**A VHH Nanobody on the Helical Face of an UPF0033 Domain**

The target is an UPF0033 domain-containing protein from Gammaproteobacteria; the sequence shown may be one domain of a longer protein. The binder is a nanobody, a single antibody domain of 116 residues. Both structures and outcomes here are computed: every effect on binding comes from a structure prediction model, and none has been tested in a laboratory.

Target sequence: MECDIELDATGLLCPEPVMLLHEKMPDMESGAVLKVRATDPSTTRDIPQFCRFLGHTLLEQHEEDKAFIYFIQKA

Starting nanobody: QVQLQESGGGLVQAGGSLRLSCAASGNIFSITGMGWYRQAPGKEREFVAGILLGLPLYADSVKGRFTISRDNAKNTVYLQMNSLKPEDTAVYYCAAELEHSDYLYWGQGTQVTVSS

A model of the two together, with the target as the first chain:
């Protein structure tokens, strides 16, 4: 899937991946796509909750090479 | 189900302050996030501030001016709005996210009007 920005959240534990998303996404334009790579299993719950609560669209969520991958479109 | 009741809106001069409250009732133990959206006439509803995973989150337009807090004993979230500007004029909606839910629960809204 195509993305505009990549974010490395590997090695971070709850709530740090969501903190990083919160810090990075305000710099993005509406409609831009962020690819997130994370290793904390709690992100499988936390990132969808973040997207829903902030109104962003979670375009894709999958596992790759012992990591969790998310594609998020900014509202 | 959860019910959200907003209060604290009103008319205030630019530079002034207001404190909004949102009390939650019903299935409150499943709430995973609470916060505030706003909608100005002719615009889409936009995120203002919220608490998710114990983290306060703010829209860029309100950082430094608004402070969100939560009183867990009262199941109430507060939005302290300082240095108000006319562009803050909107209906402010409380929102809550529940565990295992795919949607947000909304309050009825409270009007905030900031005069110049």

Residues are numbered sequentially along each chain as shown, not by an antibody scheme.

The site on the target is mostly helical. V18, M19, H22 and P26 supply one part of it, and Q49, F50, R52, F53 and L54 another, with P15 and G55 in loops at the edge. It is largely nonpolar, with a positive charge at R52 and a further charged pair, R45 and D46, close by.

In the starting model, CDR2 of the nanobody lies across much of this surface. Its L55 rests against target P15, V18 and M19, L57 against H22 and F50, L52 against F50 and F53, and L53 against V18 and D46. From CDR3, E97 contacts Q49 and forms a salt bridge with R52, the backbone of S101 hydrogen-bonds to R52, and L104 meets F53. The framework adds F47 against F53 and L54, D60 against P26, and Y37, whose side chain hydrogen-bonds to the backbone of F53.

Each variant below is built on the template, meaning the best design so far, and is compared with it. A variant becomes the new template only if it is predicted to be better.

Variant 1 makes two replacements in CDR2, G50F and L53K. In the template, G50 only grazes target F53, while L53 sits against V18 and D46. The pair is predicted to be severely damaging, and the template stays. The model no longer places the nanobody reliably on the target, so no new contacts can be read. Phenylalanine is far larger than glycine and may crowd the interface, but the pair does not show which replacement is at fault.

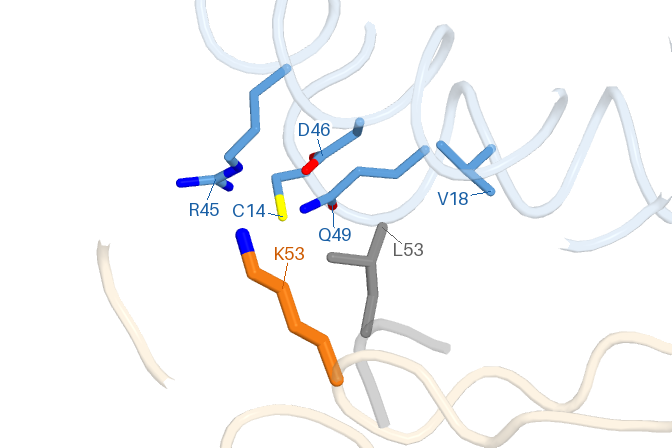
Close-up of L53K, with the old side chain in gray, the new one in orange, and target residues C14, V18, R45, D46 and Q49 in blue. In every panel, a dashed line is a polar contact in that particular model; the text counts only contacts that most of the models share.

Variant 2 changes two neighbors in CDR3, S101E and D102E. The backbone of S101 hydrogen-bonds to target R52, and D102 touches the same arginine lightly. The variant is predicted to be tolerated, with affinity about level, and the template is kept. Both glutamates make only light contact with R52, and the backbone hydrogen bond is gone. Negative charge should suit an arginine, but neither side chain appears close enough to profit much.

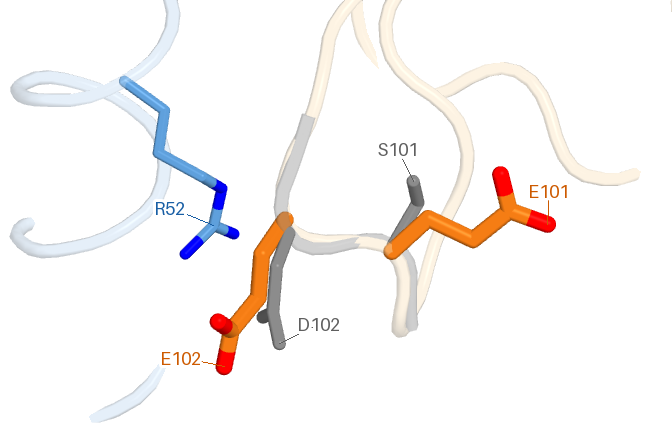
Close-up of S101E and D102E beside target R52.

Variant 3 combines G33A in CDR1 with D102E in CDR3. G33 grazes target F53, and D102 grazes R52. This variant outperforms the template in silico and becomes the new template. A33 now rests against F53, while E102 still meets R52 only lightly. Elsewhere, L53 gains contact with P15 and L52 loses F53. The added methyl group probably suits the nonpolar ring of F53, although G33A is never tested without D102E.

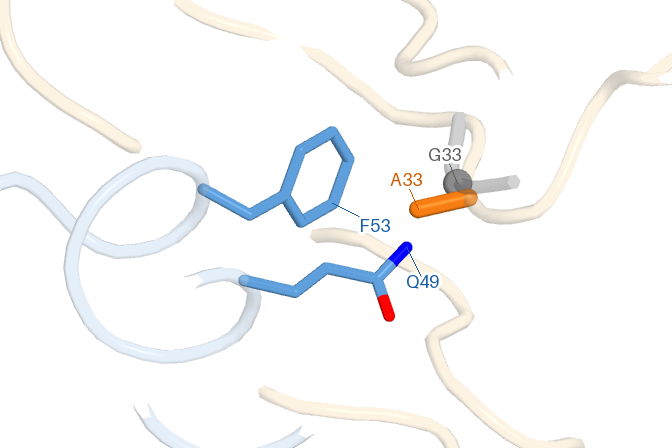
Close-up of G33A, with target residues Q49 and F53.

Variant 4 pairs P56Y in CDR2 with L104M in CDR3. P56 lightly touches target H22, and L104 lies against F53. Predicted affinity is essentially unchanged, so the template remains. Y56 finds no lasting partner on the target, whereas M104 keeps the contact with F53. Around them, E97 exchanges its packing on Q49 for a hydrogen bond, E102 settles against R52, and L53 loses P15. Methionine, like leucine, is nonpolar and of similar size, which may be why F53 accepts it.

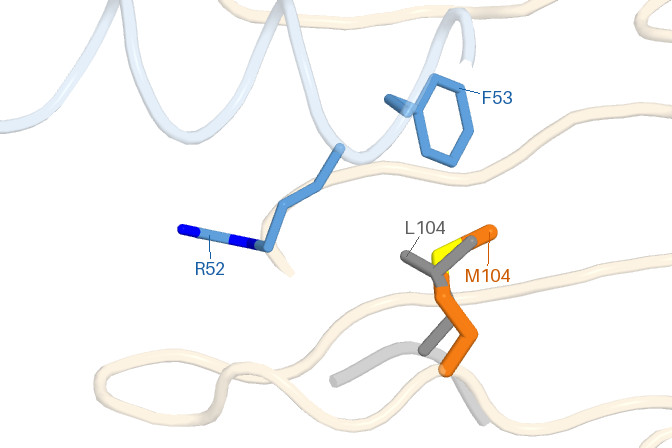
Close-up of L104M, with target residues R52 and F53.

Variant 5 returns to two CDR2 positions with G50S and L53R. G50 still only brushes target F53, and L53 contacts P15, V18 and D46. The variant comes out far behind in the prediction, and the template is retained. This happens despite new contacts: S50, L52 and E97 all reach F53, and R53 forms a salt bridge with D46. But R53 also lies against the target's R45, and repulsion between these like charges may outweigh the gain. The effect of S50 cannot be separated out.

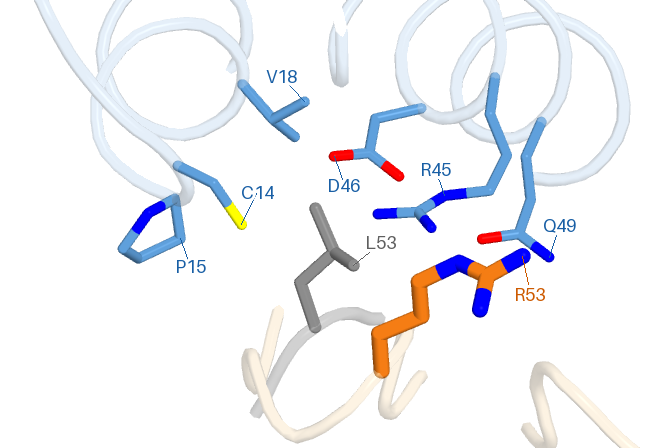
Close-up of L53R, with target residues C14, P15, V18, R45, D46 and Q49.

Variant 6 is a single replacement in CDR2, L55V. In the template, L55 nestles against target V18 and M19. Shortening it is computed to be unfavorable, and the template stands. V55 keeps M19 and touches P15 but no longer reaches V18. Valine is smaller than leucine and probably fills this nonpolar patch less completely.

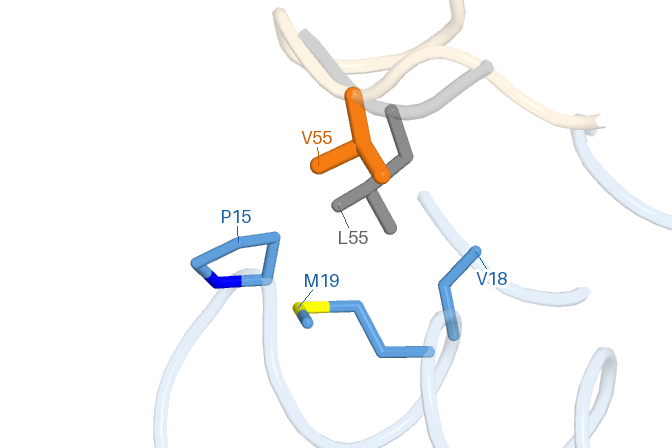
Close-up of L55V, with target residues P15, V18 and M19.

Variant 7 replaces an aromatic residue at the end of CDR2, Y58Q. Y58 makes only slight contact with target H22. The replacement is predicted to be tolerated, neither helping nor hurting noticeably, and the template is unchanged. The backbone of residue 58 now hydrogen-bonds to H22, and L53 picks up contact with C14. Because that hydrogen bond comes from the backbone, the identity of the side chain may matter little here.

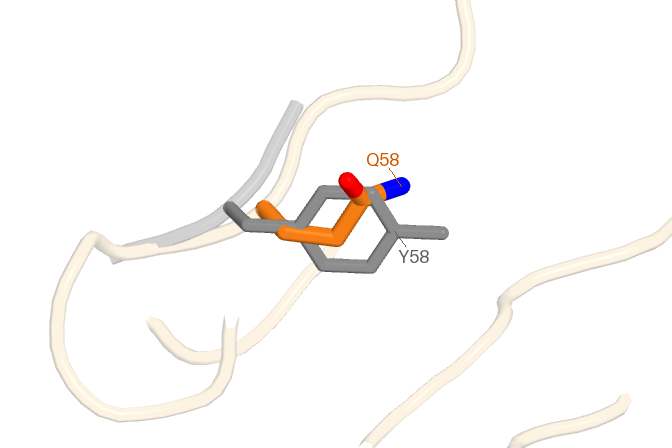
Close-up of Y58Q, where no target residue is close enough to be drawn.

Variant 8 introduces G35M in CDR1 and L53H in CDR2. G35 grazes target F53; L53 contacts P15, V18 and D46. The variant underperforms in silico and is not carried forward. H53 gains hydrogen bonds to R45, D46 and Q49, and M35 rests on F53. In exchange, L104 loses F53, Y37 loses its hydrogen bond to the F53 backbone, and E97 trades packing on Q49 for a hydrogen bond. The bulk of M35 may be what disturbs these neighbors, though the two replacements are not tested apart.

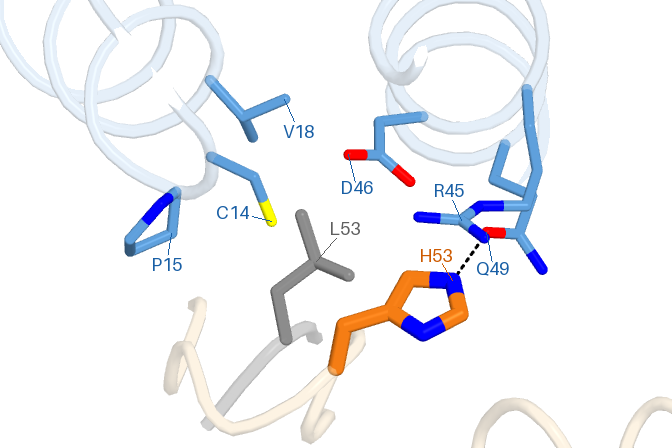
Close-up of L53H, with target residues C14, P15, V18, R45, D46 and Q49.

Variant 9 joins A33T in CDR1 to L53M in CDR2. A33 lies against target F53, and L53 against P15, V18 and D46. Predicted affinity is lower, and the template holds its place. T33 still contacts F53, but M53 keeps only D46. A95 gains F53, while L52 loses Q49 and D60 loses P26. Threonine brings a polar hydroxyl toward an aromatic ring, which may be a poorer match than alanine's methyl, but M53 could equally be responsible.

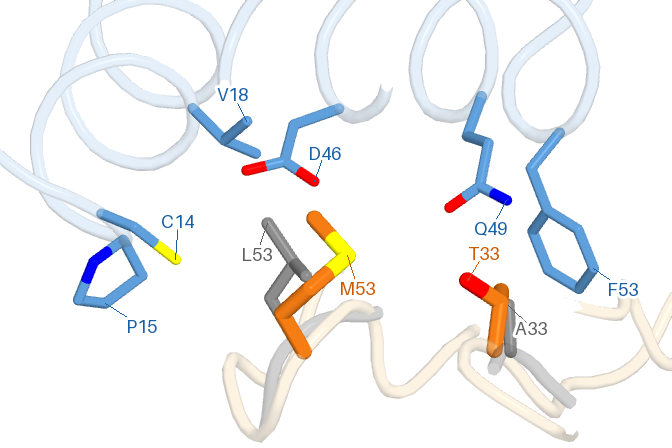
Close-up of L53M and A33T, with target residues C14, P15, V18, D46, Q49 and F53.

Variant 10 makes one replacement in CDR3, E97L. E97 contacts target Q49 and R52 and forms a salt bridge with R52. The exchange is predicted to be advantageous, and the variant becomes the new template. L97 gives up the salt bridge but covers Q49, R52 and F53 together, and Y37 adds a hydrogen bond to the backbone of L54. A nonpolar side chain probably suits the surface around F53 better than a charged one, even at the cost of an ion pair.

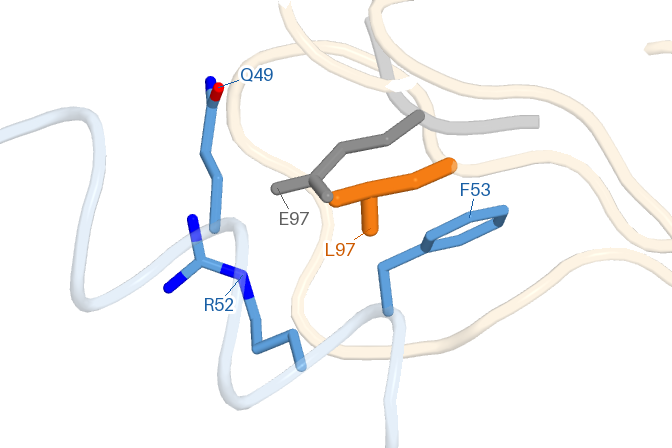
Close-up of E97L, with target residues Q49, R52 and F53.

Variant 11 tests S101E in CDR3 by itself. In the current template, S101 only skims target R52. The result is a near tie in the prediction, and the template remains. E101 has the same light contact with R52. Its charge is opposite to the arginine's, but it probably sits too loosely for that to count.

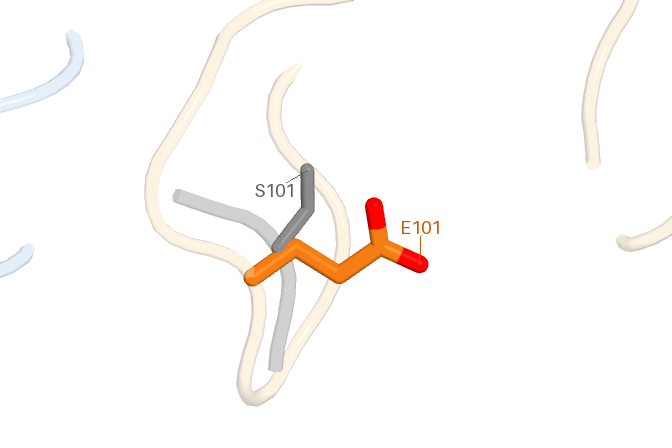
Close-up of S101E, where no target residue is close enough to be drawn.

Variant 12 combines L52P in CDR2 with S101E. L52 lies against target Q49 and F50, while S101 touches R52 lightly. The pair is predicted to be highly damaging, and the template is kept. No reliable placement on the target emerges, so its contacts cannot explain the loss. Since S101E alone is neutral on this same template, suspicion falls on L52P. Proline is smaller and more rigid than leucine and probably cannot take its place.

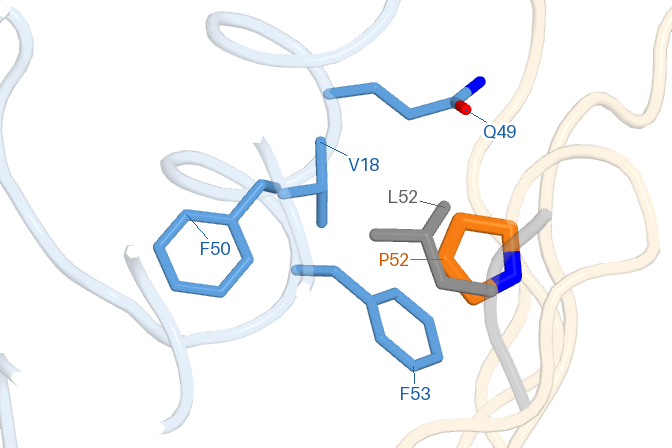
Close-up of L52P, with target residues V18, Q49, F50 and F53.

Variant 13 brings together T32V in CDR1 and L53G in CDR2. T32 brushes target Q49, and L53 contacts P15, V18 and D46. The variant comes out ahead in the prediction and is carried forward as the new template. V32 now rests against Q49, while G53 has no lasting contact with the target. Since the gain comes even as leucine's contacts disappear, those contacts were perhaps worth little. How much each replacement contributes remains unknown.

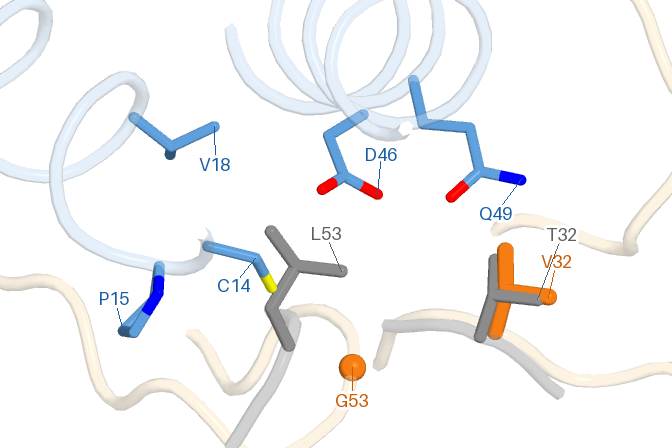
Close-up of L53G and T32V, with target residues C14, P15, V18, D46 and Q49.

Variant 14 pairs F29H in CDR1 with S101E in CDR3. F29 has no lasting contact with the target, and S101 only skims R52. Predicted affinity hardly moves, and the template stays. H29 is equally without a partner, and E101 touches R52 as lightly as serine did. Residues that make so little contact probably have little influence on binding.

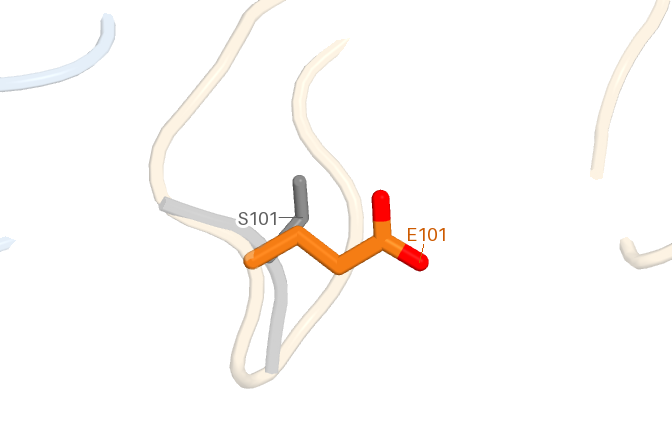
Close-up of S101E, where no target residue is close enough to be drawn.

Variant 15 revisits CDR3 with L97Q. L97 covers target Q49, R52 and F53. The replacement is computed to be unfavorable, and the template is retained. Q97 keeps only R52. L52 and A95 move onto F53, but L52 gives up Q49 and D60 gives up P26. Glutamine's polar amide is probably a weaker partner for the nonpolar F53 than leucine is.

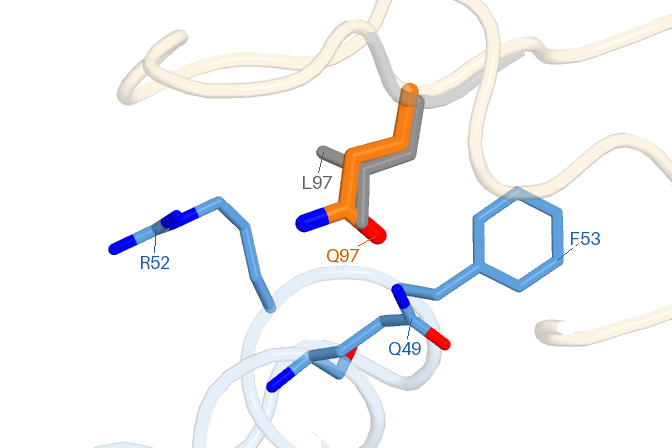
Close-up of L97Q, with target residues Q49, R52 and F53.

Variant 16 examines F29H alone. F29, in CDR1, has no steady contact with the target. The change is predicted to be tolerated, with no clear effect, and the template is unchanged. H29 makes no steady contact either, so the difference in size and polarity probably goes unnoticed by the target.

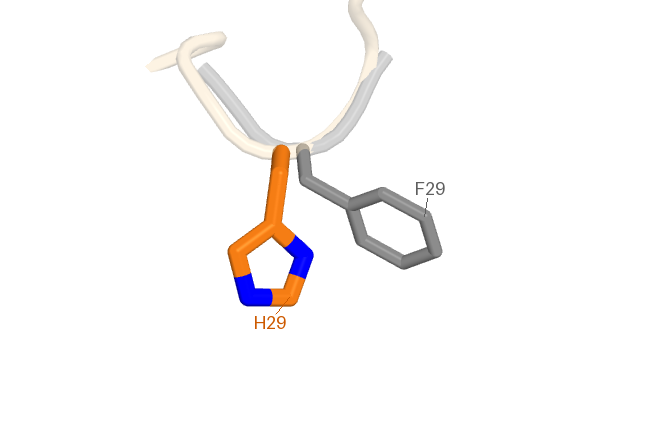
Close-up of F29H, where no target residue is close enough to be drawn.

Variant 17 alters two CDR2 leucines, L55M and L57Y. L55 contacts target P15, V18 and M19; L57 contacts H22 and F50. The pair falls far behind in the prediction, and the template remains. M55 loses V18, yet Y57 touches V18 and M19 as well as H22 and F50. The contacts alone therefore do not explain so large a loss. Tyrosine is bulkier than leucine and may crowd its surroundings, but the two replacements are not separated.

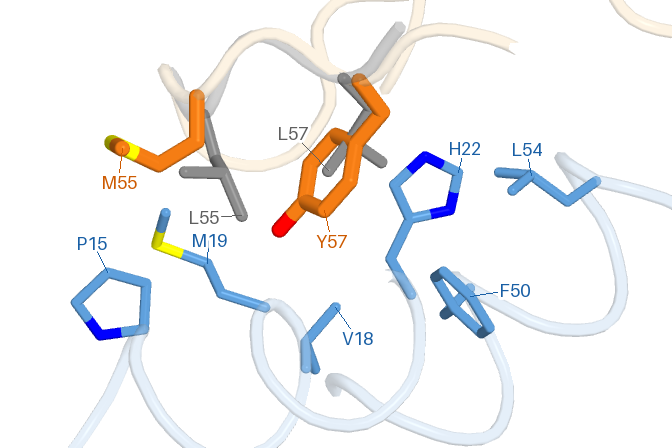
Close-up of L57Y and L55M, with target residues P15, V18, M19, H22, F50 and L54.

Variant 18 changes CDR1 at two positions, V32G and G35V. V32 rests against target Q49, and G35 grazes F53. The variant is predicted to be severely damaging and is not carried forward. The model gives no dependable placement, so there are no new contacts to interpret. Valine's extra bulk at position 35 is a plausible cause, but the loss of the V32 side chain may also contribute.

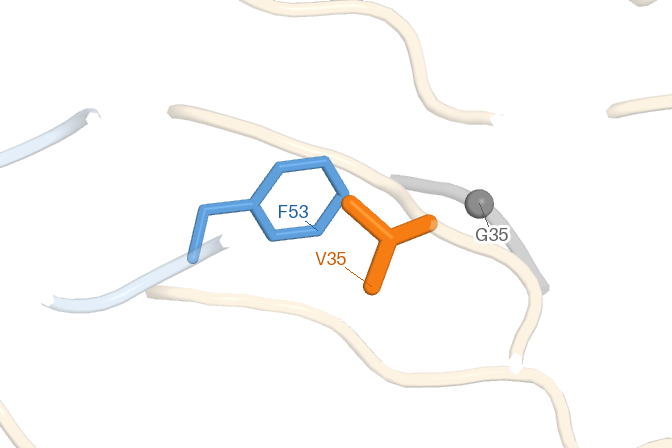
Close-up of G35V, laid onto the earlier design's pose, with target residue F53.

Variant 19 places a large aromatic residue in CDR1, G35Y. G35 makes only slight contact with target F53. This single replacement underperforms by a wide margin in silico, and the template is kept. Again the nanobody has no trustworthy placement on the target. The most likely reason is size, since tyrosine needs much more room than glycine.

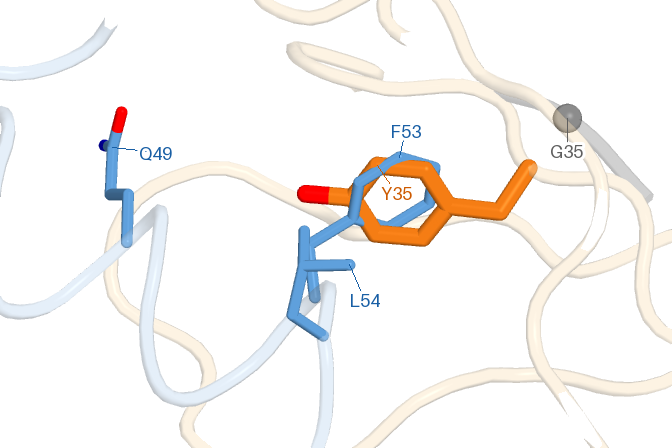
Close-up of G35Y, laid onto the earlier design's pose, with target residues Q49, F53 and L54.

The best design overall is variant 13. It differs from the starting nanobody by T32V, G33A, L53G, E97L and D102E, and its predicted affinity is far higher than the start's.

Final nanobody: QVQLQESGGGLVQAGGSLRLSCAASGNIFSIVAMGWYRQAPGKEREFVAGILGGLPLYADSVKGRFTISRDNAKNTVYLQMNSLKPEDTAVYYCAALLEHSEYLYWGQGTQVTVSS

In its model, which is a confident one, L55 rests on target P15, V18 and M19, L57 on H22 and F50, and L52 on Q49 and F50. L97 covers Q49, R52 and F53. A33, F47 and L104 also meet F53, with F47 reaching L54 too, while V32 contacts Q49 and D60 contacts P26. Y37 hydrogen-bonds through its side chain to the backbone of F53 and L54, and the backbone of Y58 hydrogen-bonds to H22.

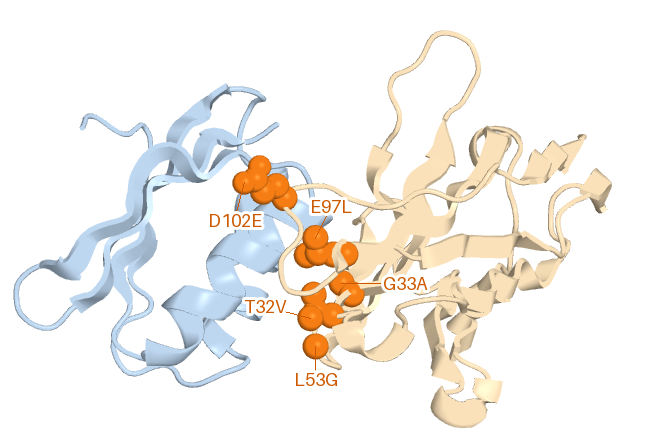
The whole final complex, with the target in pale blue, the nanobody in pale orange, and the side chains that differ from the start as orange spheres.

What this target wants, as far as the predictions favor anything, is a mostly nonpolar surface shaped closely to its helices. The clearest evidence comes from single replacements. At position 97, leucine is favored over both glutamate and glutamine, so covering F53 appears to matter more than a salt bridge with R52. At position 55, leucine is favored over the shorter valine, and methionine also fares badly, though only alongside L57Y. Leucine at 52 looks important as well, since proline there goes with a collapse that S101E does not explain.

Near F53, space is limited. Position 35 favors glycine: tyrosine alone is strongly unfavorable, and methionine and valine appear only in losing pairs. Position 33 seems to suit a small nonpolar residue such as alanine, although each test there includes a second change. Valine at 32 belongs to a winning pair, but its own share is unproven.

Position 53 calls for restraint. Lysine, arginine, histidine and methionine all occur in losing pairs, while glycine occurs in a winning one. More contacts there, even a salt bridge with D46, do not guarantee a better prediction, and positive charge near the target's R45 is best avoided. Position 50 remains unresolved, because both of its replacements were paired with a charged residue at 53.

Other positions appear more forgiving. F29H, Y58Q and S101E are each close to neutral alone, and L104M is tolerated alongside P56Y. Such sites offer room to adjust other properties of the nanobody, but little expected gain in affinity. The broader lesson is to place leucines where they cover the nonpolar patches, keep side chains small where the nanobody passes close to F53, and judge a new contact by what it displaces.